# Side-chain choices in a minibinder against Leptospirillum ribosome hibernation promoting factor

The surface this binder covers on ribosome hibernation promoting factor from Leptospirillum is mostly β-structure: exposed strand edges and a hydrophobic face bordered by lysine and arginine. All structures and binding effects here are computed rather than measured.

Target sequence: MQITLTARHMEITEAIRSRIQEKLEILDRVAPENCRADVILAVEKFRQKVEVTLHANGRLIHAESVTNDLYASMDLAVDKLERQLVRFKEKIRHGHNMNGQSAKGAGEQSSSVSEKPLPELVKTKRFPVKPMSLDDAILQMELLDKDFFLYTDASSESLRVLYRRRDGSLGQIQPE

Starting binder: REYLFEVDGIRIIVSENGYRASRPELDKQIIDVYDPEDGYRIKFFELPKSYLLVAFEDGRLIDADVYER

This is the structural model for those sequences.
Amino acid sequence: MQITLTARHMEITEAIRSRIQEKLEILDRVAPENCRADVILAVEKFRQKVEVTLHANGRLIHAESVTNDLYASMDLAVDKLERQLVRFKEKIRHGHNMNGQSAKGAGEQSSSVSEKPLPELVKTKRFPVKPMSLDDAILQMELLDKDFFLYTDASSESLRVLYRRRDGSLGQIQPE
Amino acid sequence: REYLFEVDGIRIIVSENGYRASRPELDKQIIDVYDPEDGYRIKFFELPKSYLLVAFEDGRLIDADVYER
């Protein structure tokens, strides 16, 4: 496995390099051939973050963890990746309960403009909307570690929202 | 509990009960769905170049992402 290691606000010691290489070598048993890993280590005060992004067969698999101990963060991030890789190799999930609720395009009423101070800005991530099958969307949602996900269903060409219910099953919203 | 988003130069303030935007004629809420079994309210807005997906639980924002069209 090819590993690119980047550190922010810290130095990479031989102990750190050896530890992350050793942990990622465990993943070689379940990882596809020609898998590439980008690892980012970052420290800010007592937040020690490890981010790992695997590039496997044209897909991205990402995990991150933040604790007050860098080695603990490494262990947690790699454990998440291992679980994601196992699911990726199995491909098919047993969807227990796919309850879709169709939502009409009728929005609820907007409020009038408020004179109150503005709330703090929420930081968001940006994703492309891609055509996918349901199985691919489920996999992508797991690989991104998301509980809510928007995609275009490849067969119907309609927008859909996939979400994880509290009991672990999946729900789906179809605007049509 | 209101949350501010800035997407494609448009400011949108969203709560579980409604929304307002800096340019209302340039946005549209496509989905406002309540899931009573889990207590989720899921809202989805169409913007000129993107979609904004937000999810609430008991008035709290629990997820929000921007999707490029």

The binder has 69 residues, so every residue numbered above 100 is the target's. The starting binder is the first running best.

## 1. I31W

Binder I31, in strand 4, rests against target I173 and P175. Introduced into the running best, I31W produces no net change in predicted binding. Tryptophan hydrogen-bonds to the P175 backbone and reaches E176, but both it and binder I42 lose I173, so gains and losses may cancel.

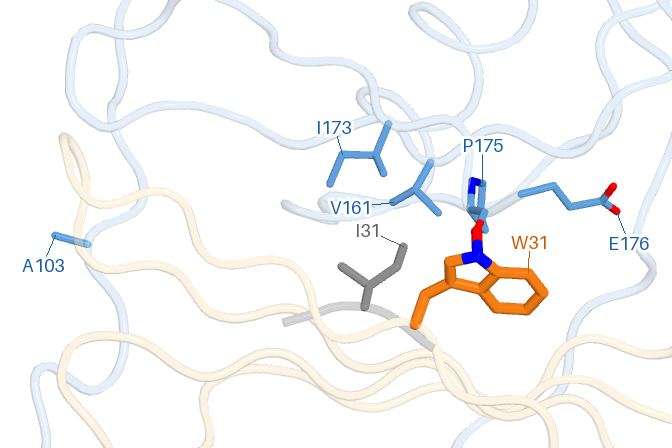
I31W near target I173, P175 and E176, with the old side chain gray, the new one orange and target residues blue. Dashes in these pictures mark polar contacts in a single prediction; the text goes by what most predictions agree on, which may be fewer bonds.

## 2. R20Y/Y51L/A64Q

R20 has no steady partner, Y51 lies against target V129, L150 and L159, and A64 grazes T124. The predicted affinity of this candidate trails that of the running best. Y20 stays unengaged and Q64 meets V122, while L51 loses V129 and binder L4 loses P119. Thinner hydrophobic coverage is a plausible cause, though no edit is isolated.

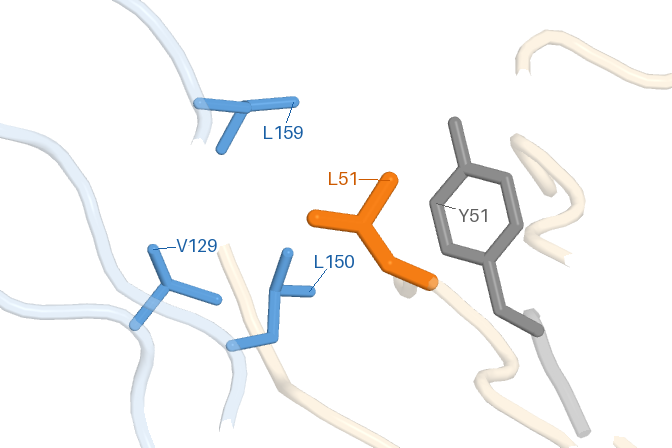
Y51L beside target V129, L150 and L159.

## 3. L4M/Y51E/D65Q

L4 touches target P119 and L121 and pairs with the V122 backbone. Y51 covers the patch around L150, and D65 contacts F127 and forms a salt bridge with K146. Together, these edits are predicted to be highly detrimental to binding. No reliable pose emerges. Burying a carboxylate and removing a salt bridge could both contribute.

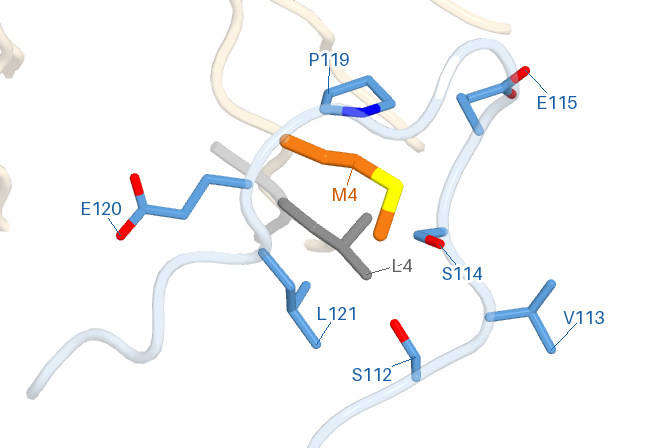
L4M near target P119, E120 and L121.

## 4. Y3Q

Y3, in strand 1, leans on target V122. The Y3Q variant keeps about the same predicted affinity. Glutamine also reaches V122, suggesting that this contact needs no aromatic ring.

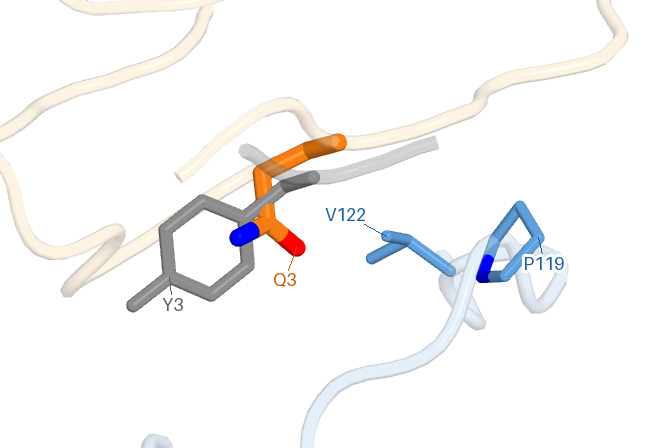
Y3Q with target P119 and V122.

## 5. I30L

I30, in strand 4, only brushes target P175. Relative to the running best, I30L makes the modelled interaction neither stronger nor weaker. Leucine settles against P175 and binder D58 gains a salt bridge to R166, apparently to little effect.

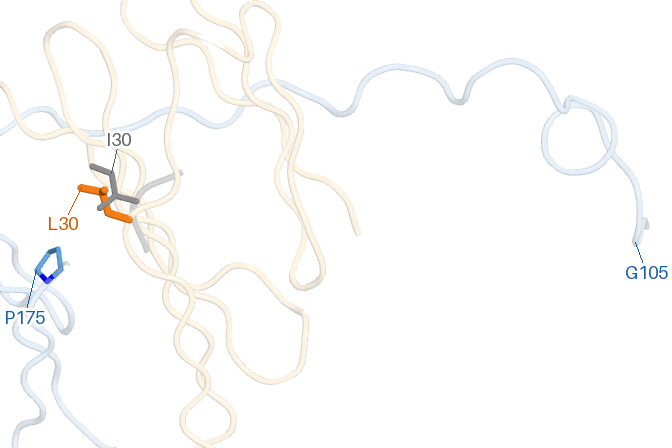
I30L near target G105 and P175.

## 6. E68Q

E68, in strand 7, forms a salt bridge with target R126 and backbone hydrogen bonds with F127 and V129. Per the model, binding after E68Q moves neither up nor down. Glutamine retains the backbone pairing and hydrogen-bonds to R126, which probably makes the charge dispensable.

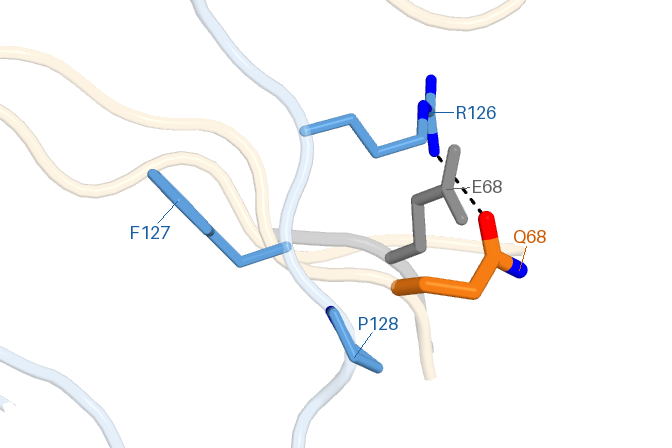
E68Q alongside target R126, F127 and P128.

## 7. Y67R

Y67, also in strand 7, nestles among target F127, V129, F149 and L150 and hydrogen-bonds to the L150 backbone. Introduced into the running best, Y67R produces a loss in predicted binding. The variant cannot be placed with confidence. A charged, flexible side chain is likely a poor substitute for a ring in this nonpolar pocket.

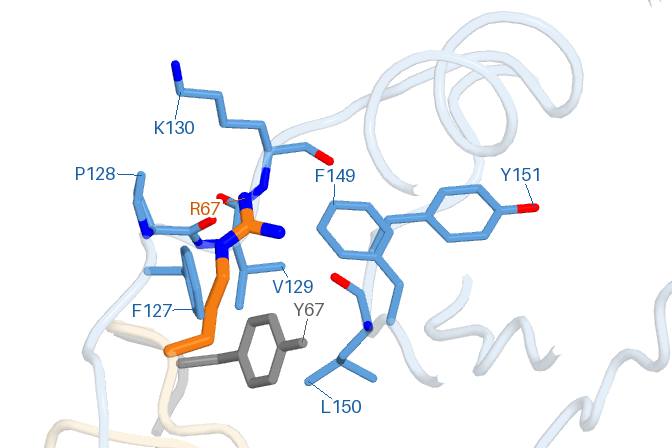
Y67R laid onto the earlier pose, among target F127, V129, F149 and L150.

## 8. I30V

The running best still has I30, just skimming target P175. The computed affinity conferred by I30V roughly equals that of the running best. Valine makes no lasting target contact, and binder D58 picks up R166. The trimmed methyl group seems to contribute little.

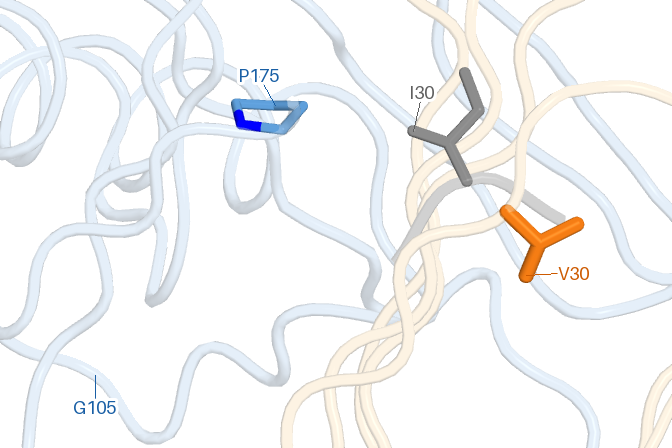
I30V near target G105 and P175.

## 9. D63R

D63, in strand 7, pairs its charge with target K146 and touches F148. Applied to this binder, D63R is predicted to be detrimental to binding. Its pose is uncertain, but the charge reversal presumably turns attraction to K146 into repulsion.

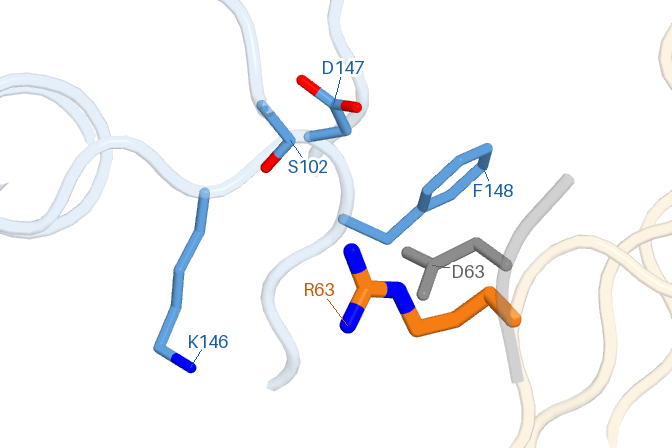
D63R with target K146, D147 and F148.

## 10. D38S

Loop residue D38 lies against target R165 and R166, with a salt bridge to the former and a hydrogen bond to the latter's backbone. The D38S variant gains predicted affinity and becomes the running best. Serine retains only packing against R165, and binder D8 loses its salt bridge to R126. These contacts do not explain the gain.

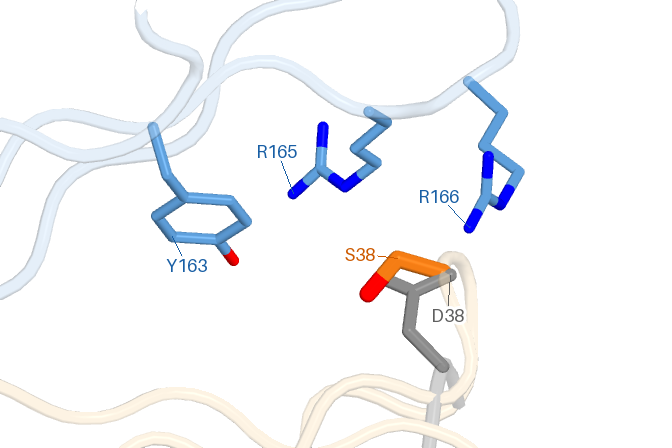
D38S beside target Y163, R165 and R166.

## 11. F44L

In the running best, F44 of strand 5 contacts target L150, L159 and P175. F44L makes the modelled interaction stronger and is carried forward with D38S. Leucine touches just L150, while binder I31 gains Q174. A smaller hydrophobic residue may let the neighbouring strand seat more comfortably.

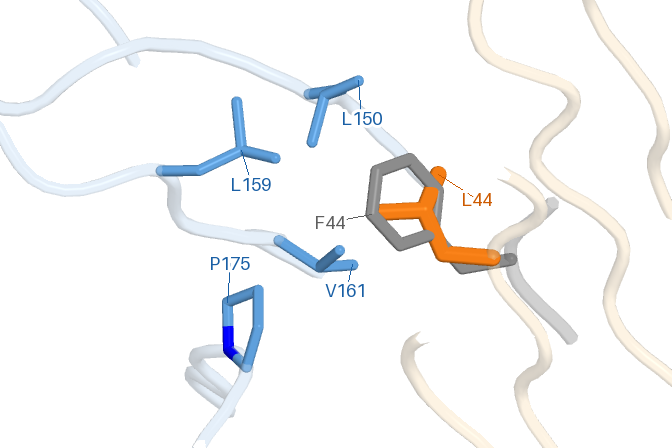
F44L among target L150, L159, V161 and P175.

## 12. I30L

With D38S/F44L in place, I30 sits against target P175. Per the model, binding after I30L moves neither up nor down. Leucine holds the same contact, so the proline seems to accept either isomer.

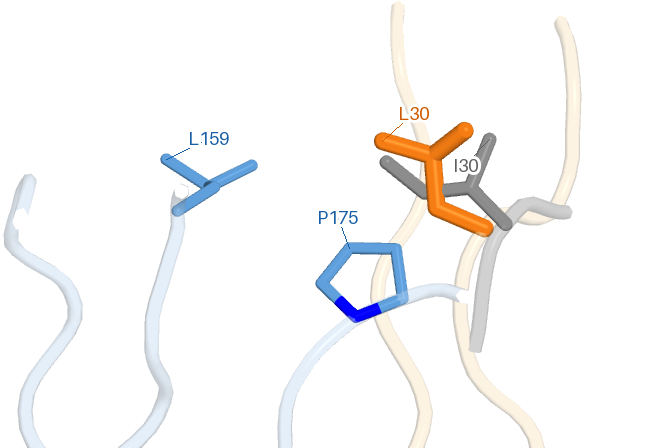
I30L with target L159 and P175.

## 13. R11S

R11, in strand 2, sits near the like charge of target K116. Introduced into the running best, R11S produces no net change in predicted binding. Serine has no stable partner and the pose shifts: binder E2 engages P119 and E120, Y3 meets E120, and L4 leaves L118 and P119. Any relief from repulsion may be offset in this exchange.

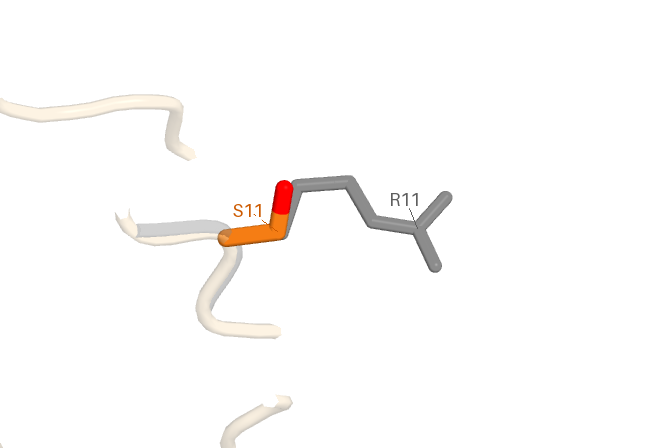
R11S with the old binder laid onto the new pose and no target residue close enough to draw.

## 14. R11Y/L53W/V66L

R11 is near target K116, and L53 fits against F148, F149 and V161. V66 touches T124 and R126 while pairing with the K125 and F127 backbone. The predicted affinity of this candidate falls far below that of the running best. There is no trustworthy pose to inspect. Crowding at 53 or 66 is plausible, but the edits cannot be separated.

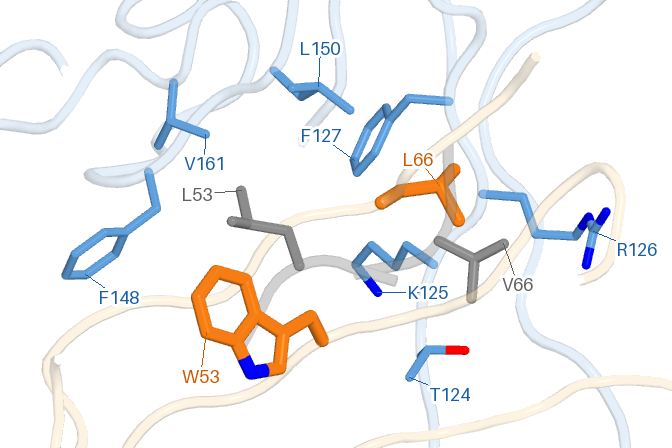
V66L and L53W laid onto the earlier pose, near target T124, R126, F148 and V161.

## 15. Q29S/I30L/D32N

Loop residue Q29 and strand 4 residue D32 lack steady target contacts, while I30 touches P175. Applied to this binder, Q29S/I30L/D32N is predicted to be beneficial for binding, and all three edits join the running best.

S29, L30 and N32 now form backbone hydrogen bonds with target E108, G107 and A106, respectively, and N32 also hydrogen-bonds to E108. Binder Y19 gains contacts along E108 to S110, although L4 loses L118. The likely benefit is that a target loop lies down along the binder's edge, perhaps helped by removing a negative charge near E108. I30L alone is neutral in the predictions, and neither other edit is tested singly, so the credit belongs to the set.

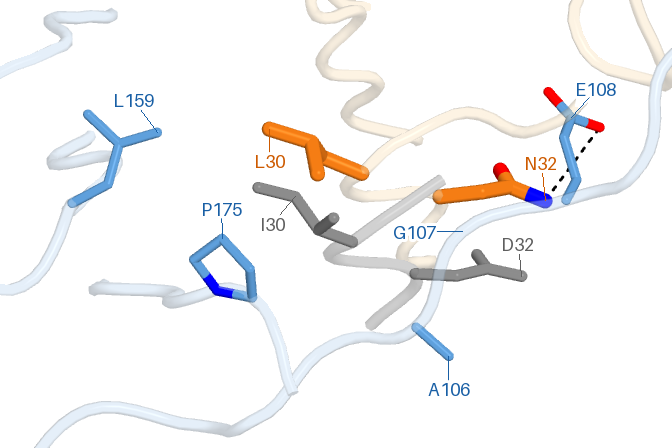
I30L and D32N with target A106, G107, E108 and P175.

## 16. S29F/E37K/Y67E

S29 bonds to the target E108 backbone, E37 forms a salt bridge with R165, and Y67 fills the pocket around F127 and F149. This variant loses much of its predicted affinity, and its placement is unresolved. Glutamate in that pocket would share the charge problem suspected for Y67R, though lysine near R165 and bulk at 29 could also hurt.

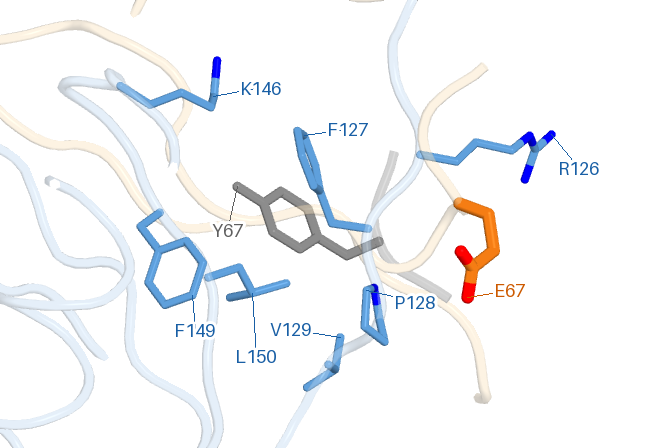
Y67E laid onto the earlier pose, among target F127, V129, F149 and L150.

## 17. Y19F/D35P/Y40W

Y19 lies along target E108 to S110, and its backbone bonds to S110 and S111. D35 hydrogen-bonds to Y163 and forms a salt bridge with R165, while Y40 contacts F148 and Y163. Relative to the running best, these edits make the modelled interaction far weaker.

F19 disengages, P35 retains only packing against Y163, and W40 moves to D147. Binder L30 and N32 also lose their backbone bonds to the target loop, and new contacts from D8 to R126 and S38 to Y163 apparently cannot compensate. Proline lacks both a carboxylate and a backbone NH and may distort strand 4, but any of the edits could contribute.

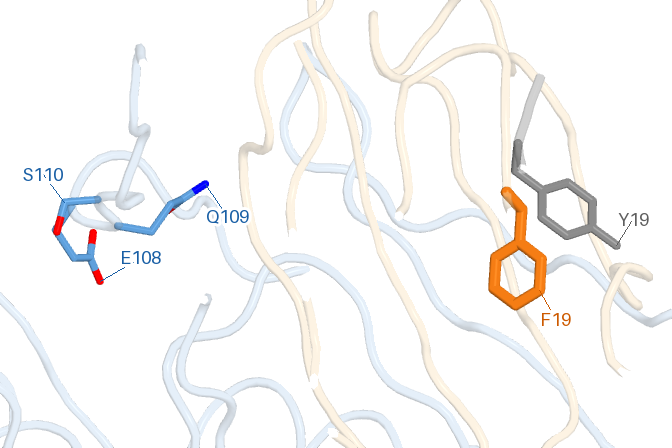
Y19F beside target E108, Q109 and S110.

## What this target wants from a binder

The overall best is candidate 15, which carries Q29S/I30L/D32N/D38S/F44L and is predicted to bind far better than the start, with a confidently modelled interface.

Final binder: REYLFEVDGIRIIVSENGYRASRPELDKSLINVYDPESGYRIKLFELPKSYLLVAFEDGRLIDADVYER

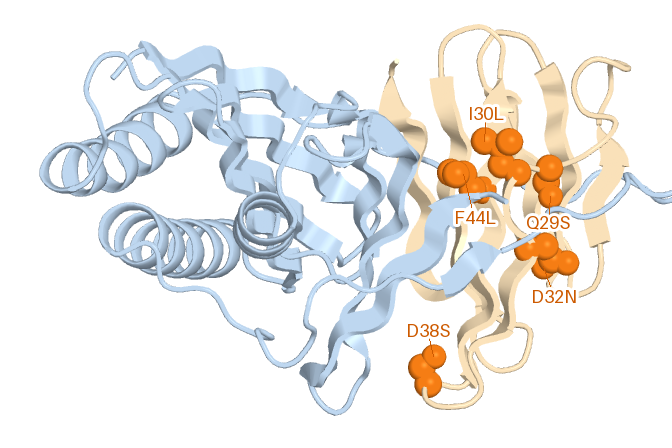
The final complex, with the target pale blue, the binder pale orange and side chains that differ from the start as orange spheres.

The predictions favor a hydrophobic centre held in register by backbone pairing. Binder Y51 and Y67 cover target V129 and L150, while Y40, I42 and L53 surround F148, and leucine is preferred over phenylalanine at 44. L4, V66 and E68 supply backbone hydrogen bonds, and S29, L30 and N32 as a set, supported by Y19, engage the target loop from A106 to S111.

At the rim, the predictions favor keeping D63 by target K146, and the best design also retains D65 there and D35 and E37 by R165. Not every salt bridge matters, since serine is preferred at 38 and glutamine is tolerated at 68. Positions 3, 11, 30 and 31 accept the single edits tried.

The clearest thing to avoid is arginine at 63 or 67. On the less specific evidence of combined edits, the predictions also disfavor acids at 51 or 67, extra bulk at 53 and 66, and proline at 35.